Side-chain substitutions in a nanobody against an AraC-type domain protein

The target is an AraC-type arabinose-binding/dimerisation domain-containing protein from Neisseriaceae.

Target sequence: MKQYTLDPQALIGGVIAEDNDQQLVQLSLQRDNEIPVYETDAIVLLIVLNGSAQITTEKETIDTRGLQVVRLEPHEAHSIRALENHTNILVVKQLTHELVFSKKLRFGSCCL

Starting nanobody, the first template: DVQLVESGGGLVQAGGSLRLSCAASGFISRNSNMYWGRQAPGKGREWVSGIILSVEIPAYASSVKGRFTISRDNAKNTLYLQMNNLKPEDTALYYCARRDSVSSSEIYWGQGTQVTVSS

Folding the sequences together gives this model.
Amino acid sequence: MKQYTLDPQALIGGVIAEDNDQQLVQLSLQRDNEIPVYETDAIVLLIVLNGSAQITTEKETIDTRGLQVVRLEPHEAHSIRALENHTNILVVKQLTHELVFSKKLRFGSCCL
Amino acid sequence: DVQLVESGGGLVQAGGSLRLSCAASGFISRNSNMYWGRQAPGKGREWVSGIILSVEIPAYASSVKGRFTISRDNAKNTLYLQMNNLKPEDTALYYCARRDSVSSSEIYWGQGTQVTVSS
Repeated sequence: MKQYTLDPQALIGGVIAEDNDQQLVQLSLQRDNEIPVYETDAIVLLIVLNGSAQITTEKETIDTRGLQVVRLEPHEAHSIRALENHTNILVVKQLTHELVFSKKLRFGSCCL
Repeated sequence: DVQLVESGGGLVQAGGSLRLSCAASGFISRNSNMYWGRQAPGKGREWVSGIILSVEIPAYASSVKGRFTISRDNAKNTLYLQMNNLKPEDTALYYCARRDSVSSSEIYWGQGTQVTVSS
């Protein structure tokens, strides 16, 4: 079990945690700060912790506020604009990794 | 001891372009953030752009969006600011800065490079 504490006063934000499965990034934005258009081959969750932000995709623009979550599909290009000061967003990227399946079943041993 | 040295400033006509460089002497963690700030005469220091180095997520002030691009060359330990379509309002001393983590650790500033945009 790992615990992470976010700094709501961080300038722009930073990487919270990263491994083969997930990347957790905090965004800490002031009003009208912008993250330009971005896309990835991962599922992206934008978890608005506090403040408010405008999320723009090729097809729509939505306004979000604290306690809302936005799911972006793989290759769904999006940009972010903070609508108020001290807007904090946790970005969760579900990274793709290859699973090497090893089928070694032996009596008296376990290989997964 | 990390030192930040900015270069690439100068005099340019409105509508022109400049590329600022920030050379870092010393190790910079991949978890660090780097920034460009500026200070116009008689004004306070203004945040311009920042980047989260390990994931290369850039952010911009609205006054420079679409005109300025922040980037990094890891091999040269150098941060860049490409400034296009420059306006007289962009005239300022431009500073590079570094912060080593998301914690509230100190921000380290460079000496600055002057950008002057004439009409």

Every structure and effect described here is a prediction, and none comes from measurement.

1. Problem: What does G50Q/P58D do in the nanobody's CDR2? Solution: The predicted effect is neutral, and the template stays. Glycine 50 only grazes target I12, whereas glutamine hydrogen-bonds to the backbone of target S28. Aspartate 58 gives up proline's packing against target P36. Elsewhere, binder N31, S62 and R99 gain contacts, while binder Y35 and W47 lose their packing on target L11, and binder I52 on target I12. Gains and losses may cancel.

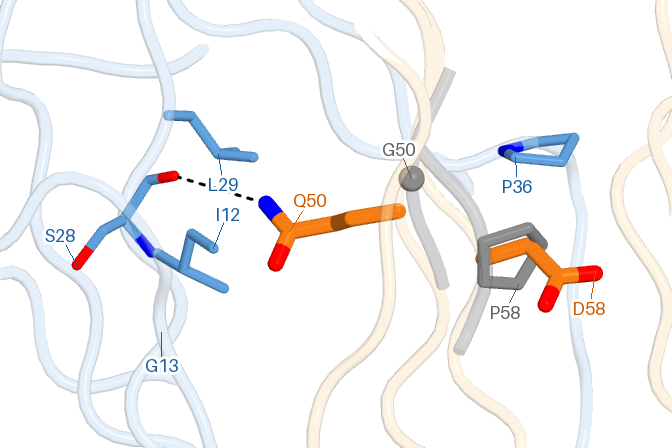
G50Q/P58D near target I12, G13, S28, L29 and P36, with old side chains gray, new ones orange and target residues blue. Throughout, dashed lines are the polar contacts of just the one model drawn; some don't hold up in repeat predictions, and the text doesn't count them.

2. Problem: How does A59K in CDR2 fare? Solution: It is disfavored by the calculation and is dropped. Alanine rests its methyl group against target I12, but the lysine variant cannot be placed reliably. A long, charged side chain probably suits this hydrophobic contact poorly.

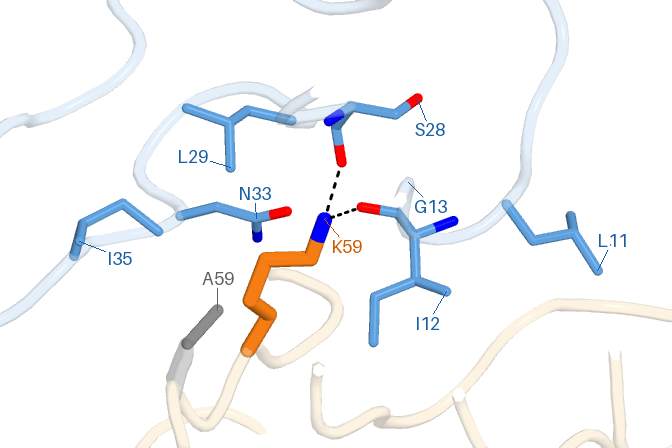
A59K with target L11, I12, G13, S28, L29, N33 and I35.

3. Problem: What happens with P58T in CDR2? Solution: The variant outperforms in silico and becomes the template. Proline packs against target P36, while threonine only brushes target E34, I35 and P36, and binder I52 loses its packing on target I12. The contacts do not explain the gain. Replacing proline may relax the backbone, a benefit that aspartate's charge or the accompanying G50Q could have masked in variant 1.

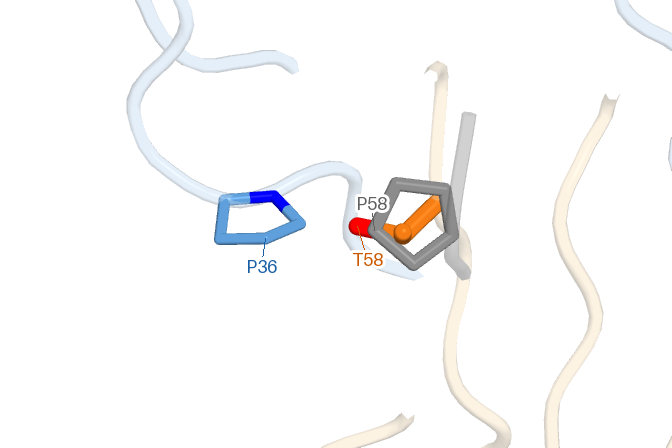
P58T beside target P36.

4. Problem: What comes of G50I/S54R, both in CDR2? Solution: The pair makes a poorer predicted binder, so neither is kept. In the template, G50 lightly touches target I12, and S54 skims target V15 and E18. With both enlarged, the model finds no dependable binding arrangement. Crowding is plausible, but it cannot be pinned on either substitution, and position 50 accommodates glutamine in variant 1.

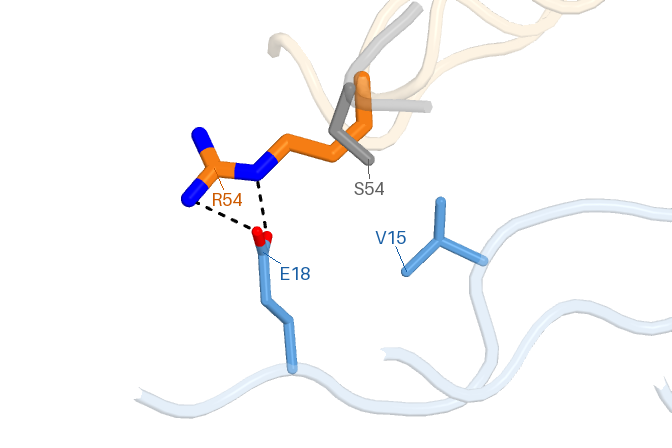
S54R with target V15 and E18.

5. Problem: How does the interface respond to E56D/I57F in CDR2? Solution: The predicted effect is negative, and the template is unchanged. Shortening binder E56 to aspartate removes a faint contact with target Y38. At position 57, isoleucine lies against target L27 and I35, whereas phenylalanine keeps L27 and trades I35 for Y38. A flat ring may fit this patch less well than a branched chain, although the two substitutions are not separated here.

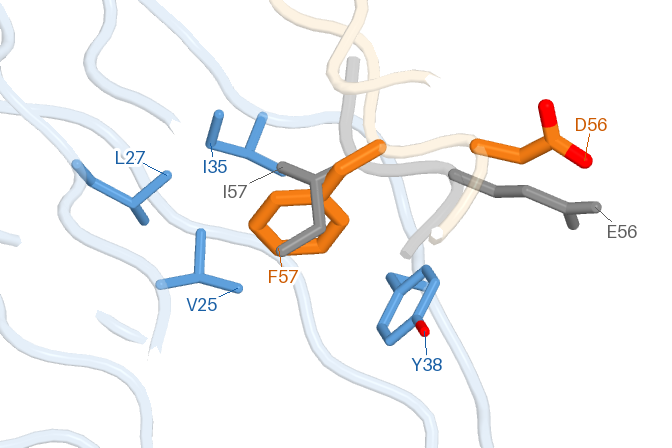
E56D/I57F with target V25, L27, I35 and Y38.

6. Problem: What is the effect of G50S/I52E in CDR2? Solution: By the model, this variant is far less likely to bind, and it is discarded. Binder G50 sits at the edge of target I12, and I52 packs against target G14; after the change, no trustworthy complex emerges. Burying a carboxylate against a glycine-containing stretch with no compensating charge would be costly, which makes I52E the likelier cause, but G50S may contribute.

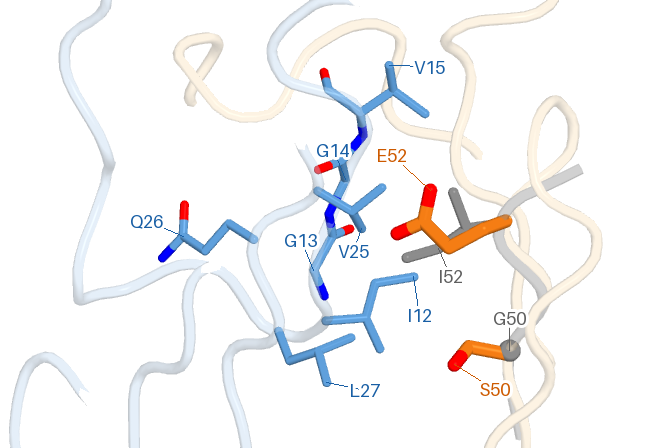
G50S/I52E with target I12, G13, G14, V15, V25, Q26 and L27.

7. Problem: Where does I52L in CDR2 leave the design? Solution: It underperforms in silico, so isoleucine stays. Leucine is just as large and similarly hydrophobic, but it branches one carbon farther from the backbone, and its packing shifts from target G14 to I12 and G13. This suggests that shape matters here as well as hydrophobicity.

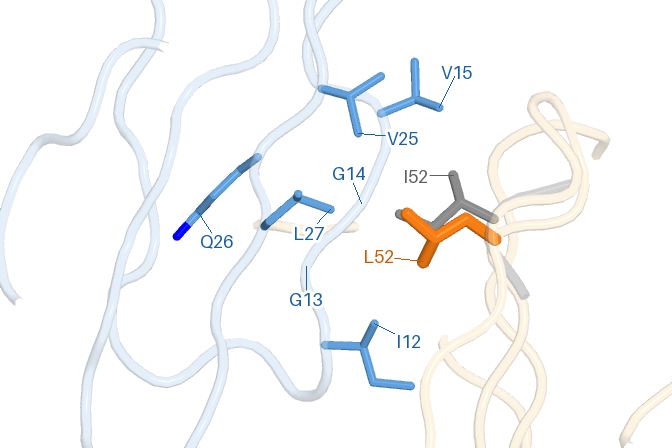
I52L with target I12, G13, G14, V15, V25, Q26 and L27.

8. Problem: What does the charge reversal E56K do in CDR2? Solution: The calculation has no real preference, and the template keeps glutamate. E56 makes only glancing contact with target Y38, and lysine finds no lasting partner. A side chain so loosely engaged probably has little opportunity to use either charge.

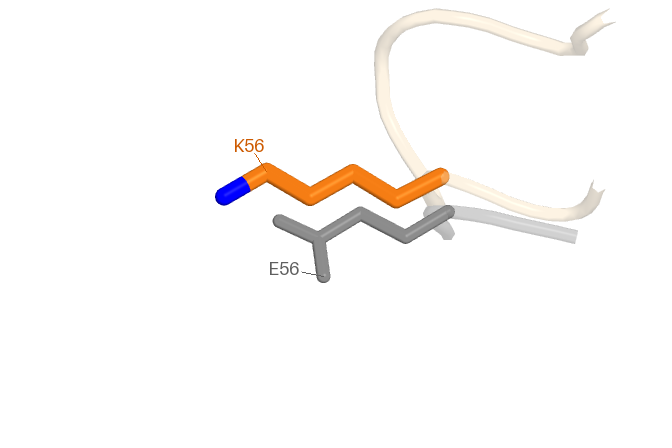
E56K, with no target residue close enough to be drawn.

9. Problem: How does S101V in CDR3 compare with the template? Solution: It is about as likely to bind, by the model, and is not carried forward. Neither serine nor valine engages the target steadily, so the added hydrophobic surface seems to go unused. Elsewhere, binder I52 gains packing against target I12 as binder Y35 loses it.

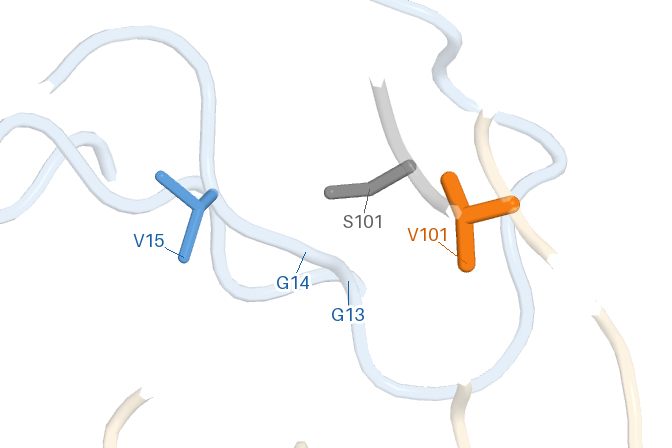
S101V with target G13, G14 and V15.

10. Problem: What follows from S54V in CDR2? Solution: The variant ties in silico, leaving the template as it is. Serine hardly reaches target V15 and E18, while valine packs against V15. Two valines are chemically well matched, but this added contact is apparently too modest to change the prediction.

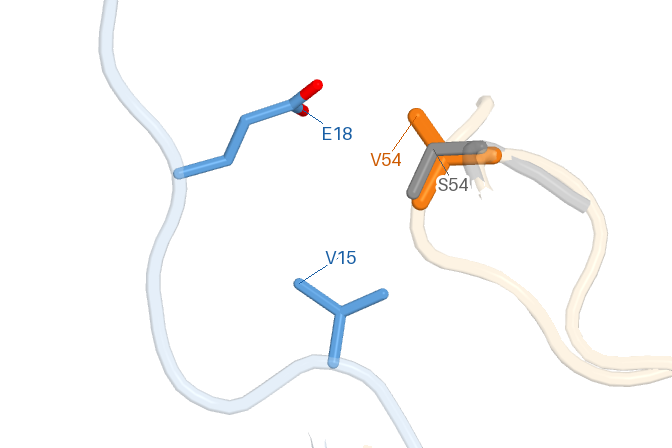
S54V beside target V15 and E18.

11. Problem: How does the model treat T58W in CDR2? Solution: The calculation disfavors it, and threonine remains. T58 lies lightly alongside target E34, I35 and P36, whereas the tryptophan variant has no well-defined placement. The indole ring may be too bulky, since a light contact need not mean there is room to fill.

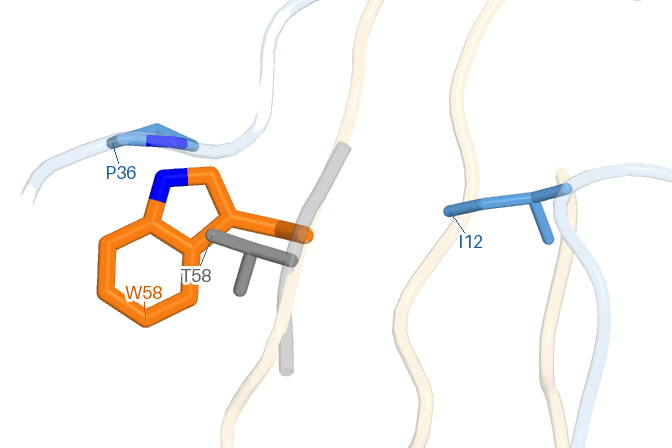
T58W with target I12 and P36.

12. Problem: What about V55W, also in CDR2? Solution: This is a poorer predicted binder and is set aside. Binder V55 makes a compact hydrophobic contact with target V25. With tryptophan, the model is unsure how the proteins meet, so steric crowding is a reasonable guess without a reliable structure to confirm it.

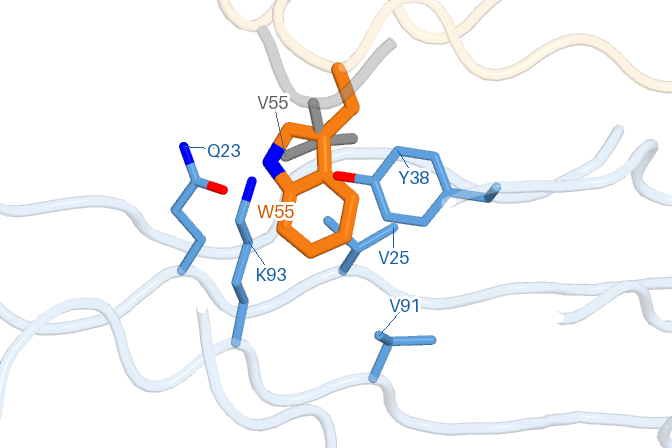
V55W with target Q23, V25, Y38, V91 and K93.

13. Problem: What does N31Y/N33I do in CDR1? Solution: The predicted effect is large and positive, and the variant becomes the template. Binder N31 scarcely meets target V15 and E18, but tyrosine packs against both. At binder position 33, asparagine's hydrogen bond to the backbone of target G13 gives way to isoleucine packing on target G14. Binder V102 also gains contact with target G13. Glycine leaves a strand's backbone exposed, and larger, less polar side chains may cover this stretch better. The credit belongs to the pair, as neither substitution is tested alone.

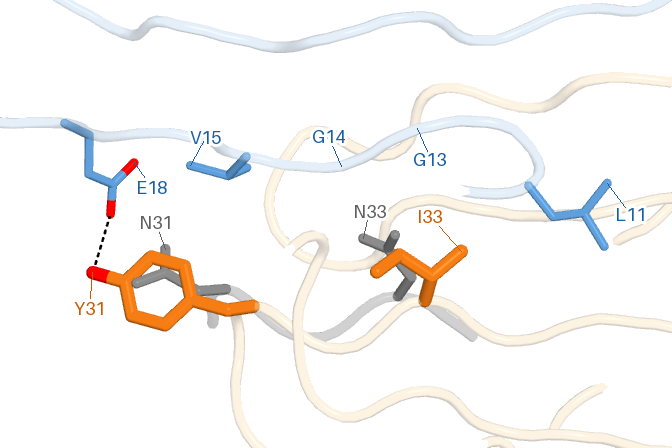
N31Y/N33I with target L11, G13, G14, V15 and E18.

14. Problem: How does S54L in CDR2 fare? Solution: It is favored by the calculation and joins the template. Serine now just grazes target V15, whereas leucine packs against target V15, E18 and Q23. Binder V102 gains target V15, and binder I52 loses target G13. Leucine reaches farther than valine and may cover the nonpolar stems of the glutamate and glutamine. That could explain the contrast with S54V, though the templates also differ in CDR1.

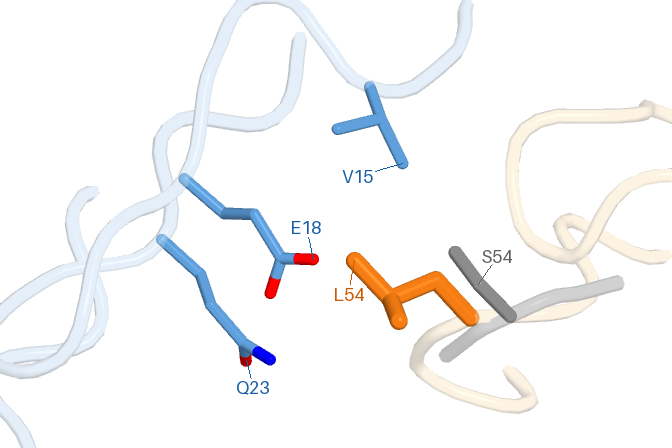
S54L with target V15, E18 and Q23.

15. Problem: What happens with I52V in CDR2? Solution: Binding becomes less likely, by the model, and isoleucine is retained. In this template I52 packs against target I12 and G14, while valine, one carbon smaller, keeps only G14. Together with I52L, this suggests that the site needs both the reach and the branching of isoleucine.

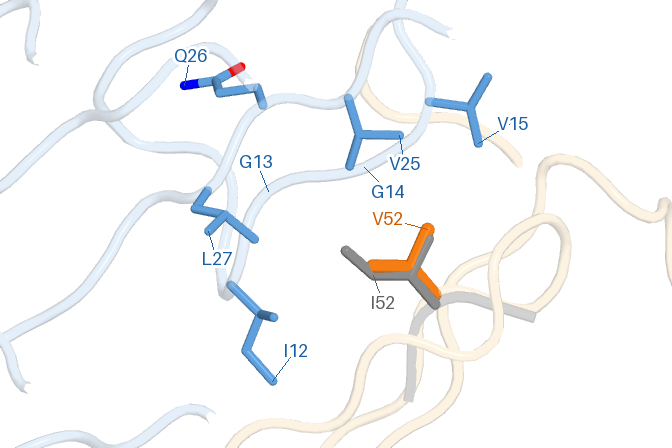
I52V with target I12, G13, G14, V15, V25, Q26 and L27.

16. Problem: What is the effect of T58A in CDR2? Solution: The result is a comparable predicted binder, and the template keeps threonine. Both residues make only marginal contact with target E34, I35 and P36. Threonine's hydroxyl therefore looks dispensable, which fits the idea that P58T helps by replacing proline with a small, uncharged residue.

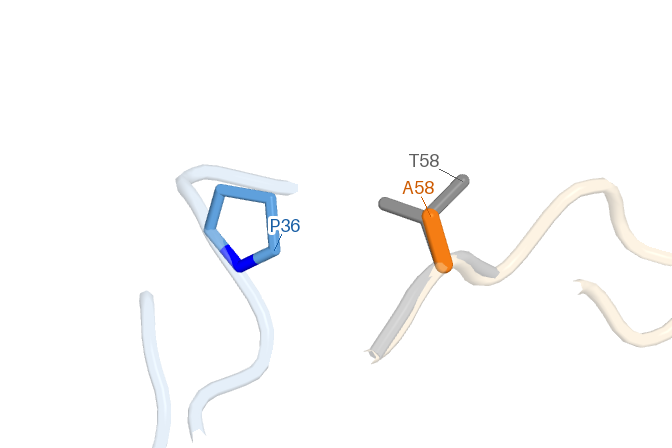
T58A beside target P36.

The best design in the series carries N31Y/N33I/S54L/P58T. It is a far better predicted binder than the start, and its interface is modelled with confidence.

Final sequence: DVQLVESGGGLVQAGGSLRLSCAASGFISRYSIMYWGRQAPGKGREWVSGIILLVEITAYASSVKGRFTISRDNAKNTLYLQMNNLKPEDTALYYCARRDSVSSSEIYWGQGTQVTVSS

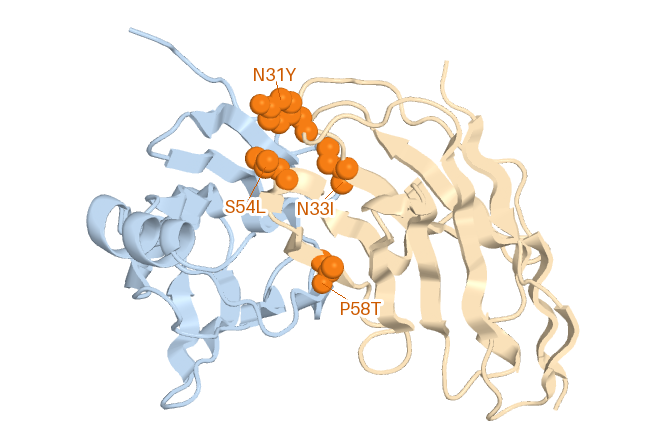
The whole final complex, with the target pale blue, the binder pale orange and the side chains that differ from the start as orange spheres.

Against this target, the predictions favor well-fitted, largely hydrophobic cover from target L11 to E18. In the binder, that means an aromatic Y31 against target V15 and E18, with a hydrogen bond to the latter, paired with I33 on target G14. It also means isoleucine at 52 across target I12 and G14, and leucine at 54 reaching target V15, E18 and Q23. Binder Y35, W47, A59 and V102 cover more of the same stretch, while the aliphatic V55 and I57 meet target V25, I35 and Y38.

Polar contacts complete the modelled interface. Binder R30, K65 and R99 form salt bridges with target E18, E34 and D7, respectively, and binder Y60 pairs its backbone with that of target E34, although no variant tests these positions.

The calculations prefer a small, uncharged residue at binder position 58 and are indifferent to lysine at 56 or valine at 101. They argue against tryptophan at 55 or 58, lysine at 59, and even close relatives of isoleucine at 52. G50I/S54R, E56D/I57F and especially G50S/I52E are disfavored as pairs. Added bulk is favored where it reaches the target surface around V15 and E18, as in N31Y/N33I and S54L, while the already packed binder positions 52, 55 and 59 are best left as they are.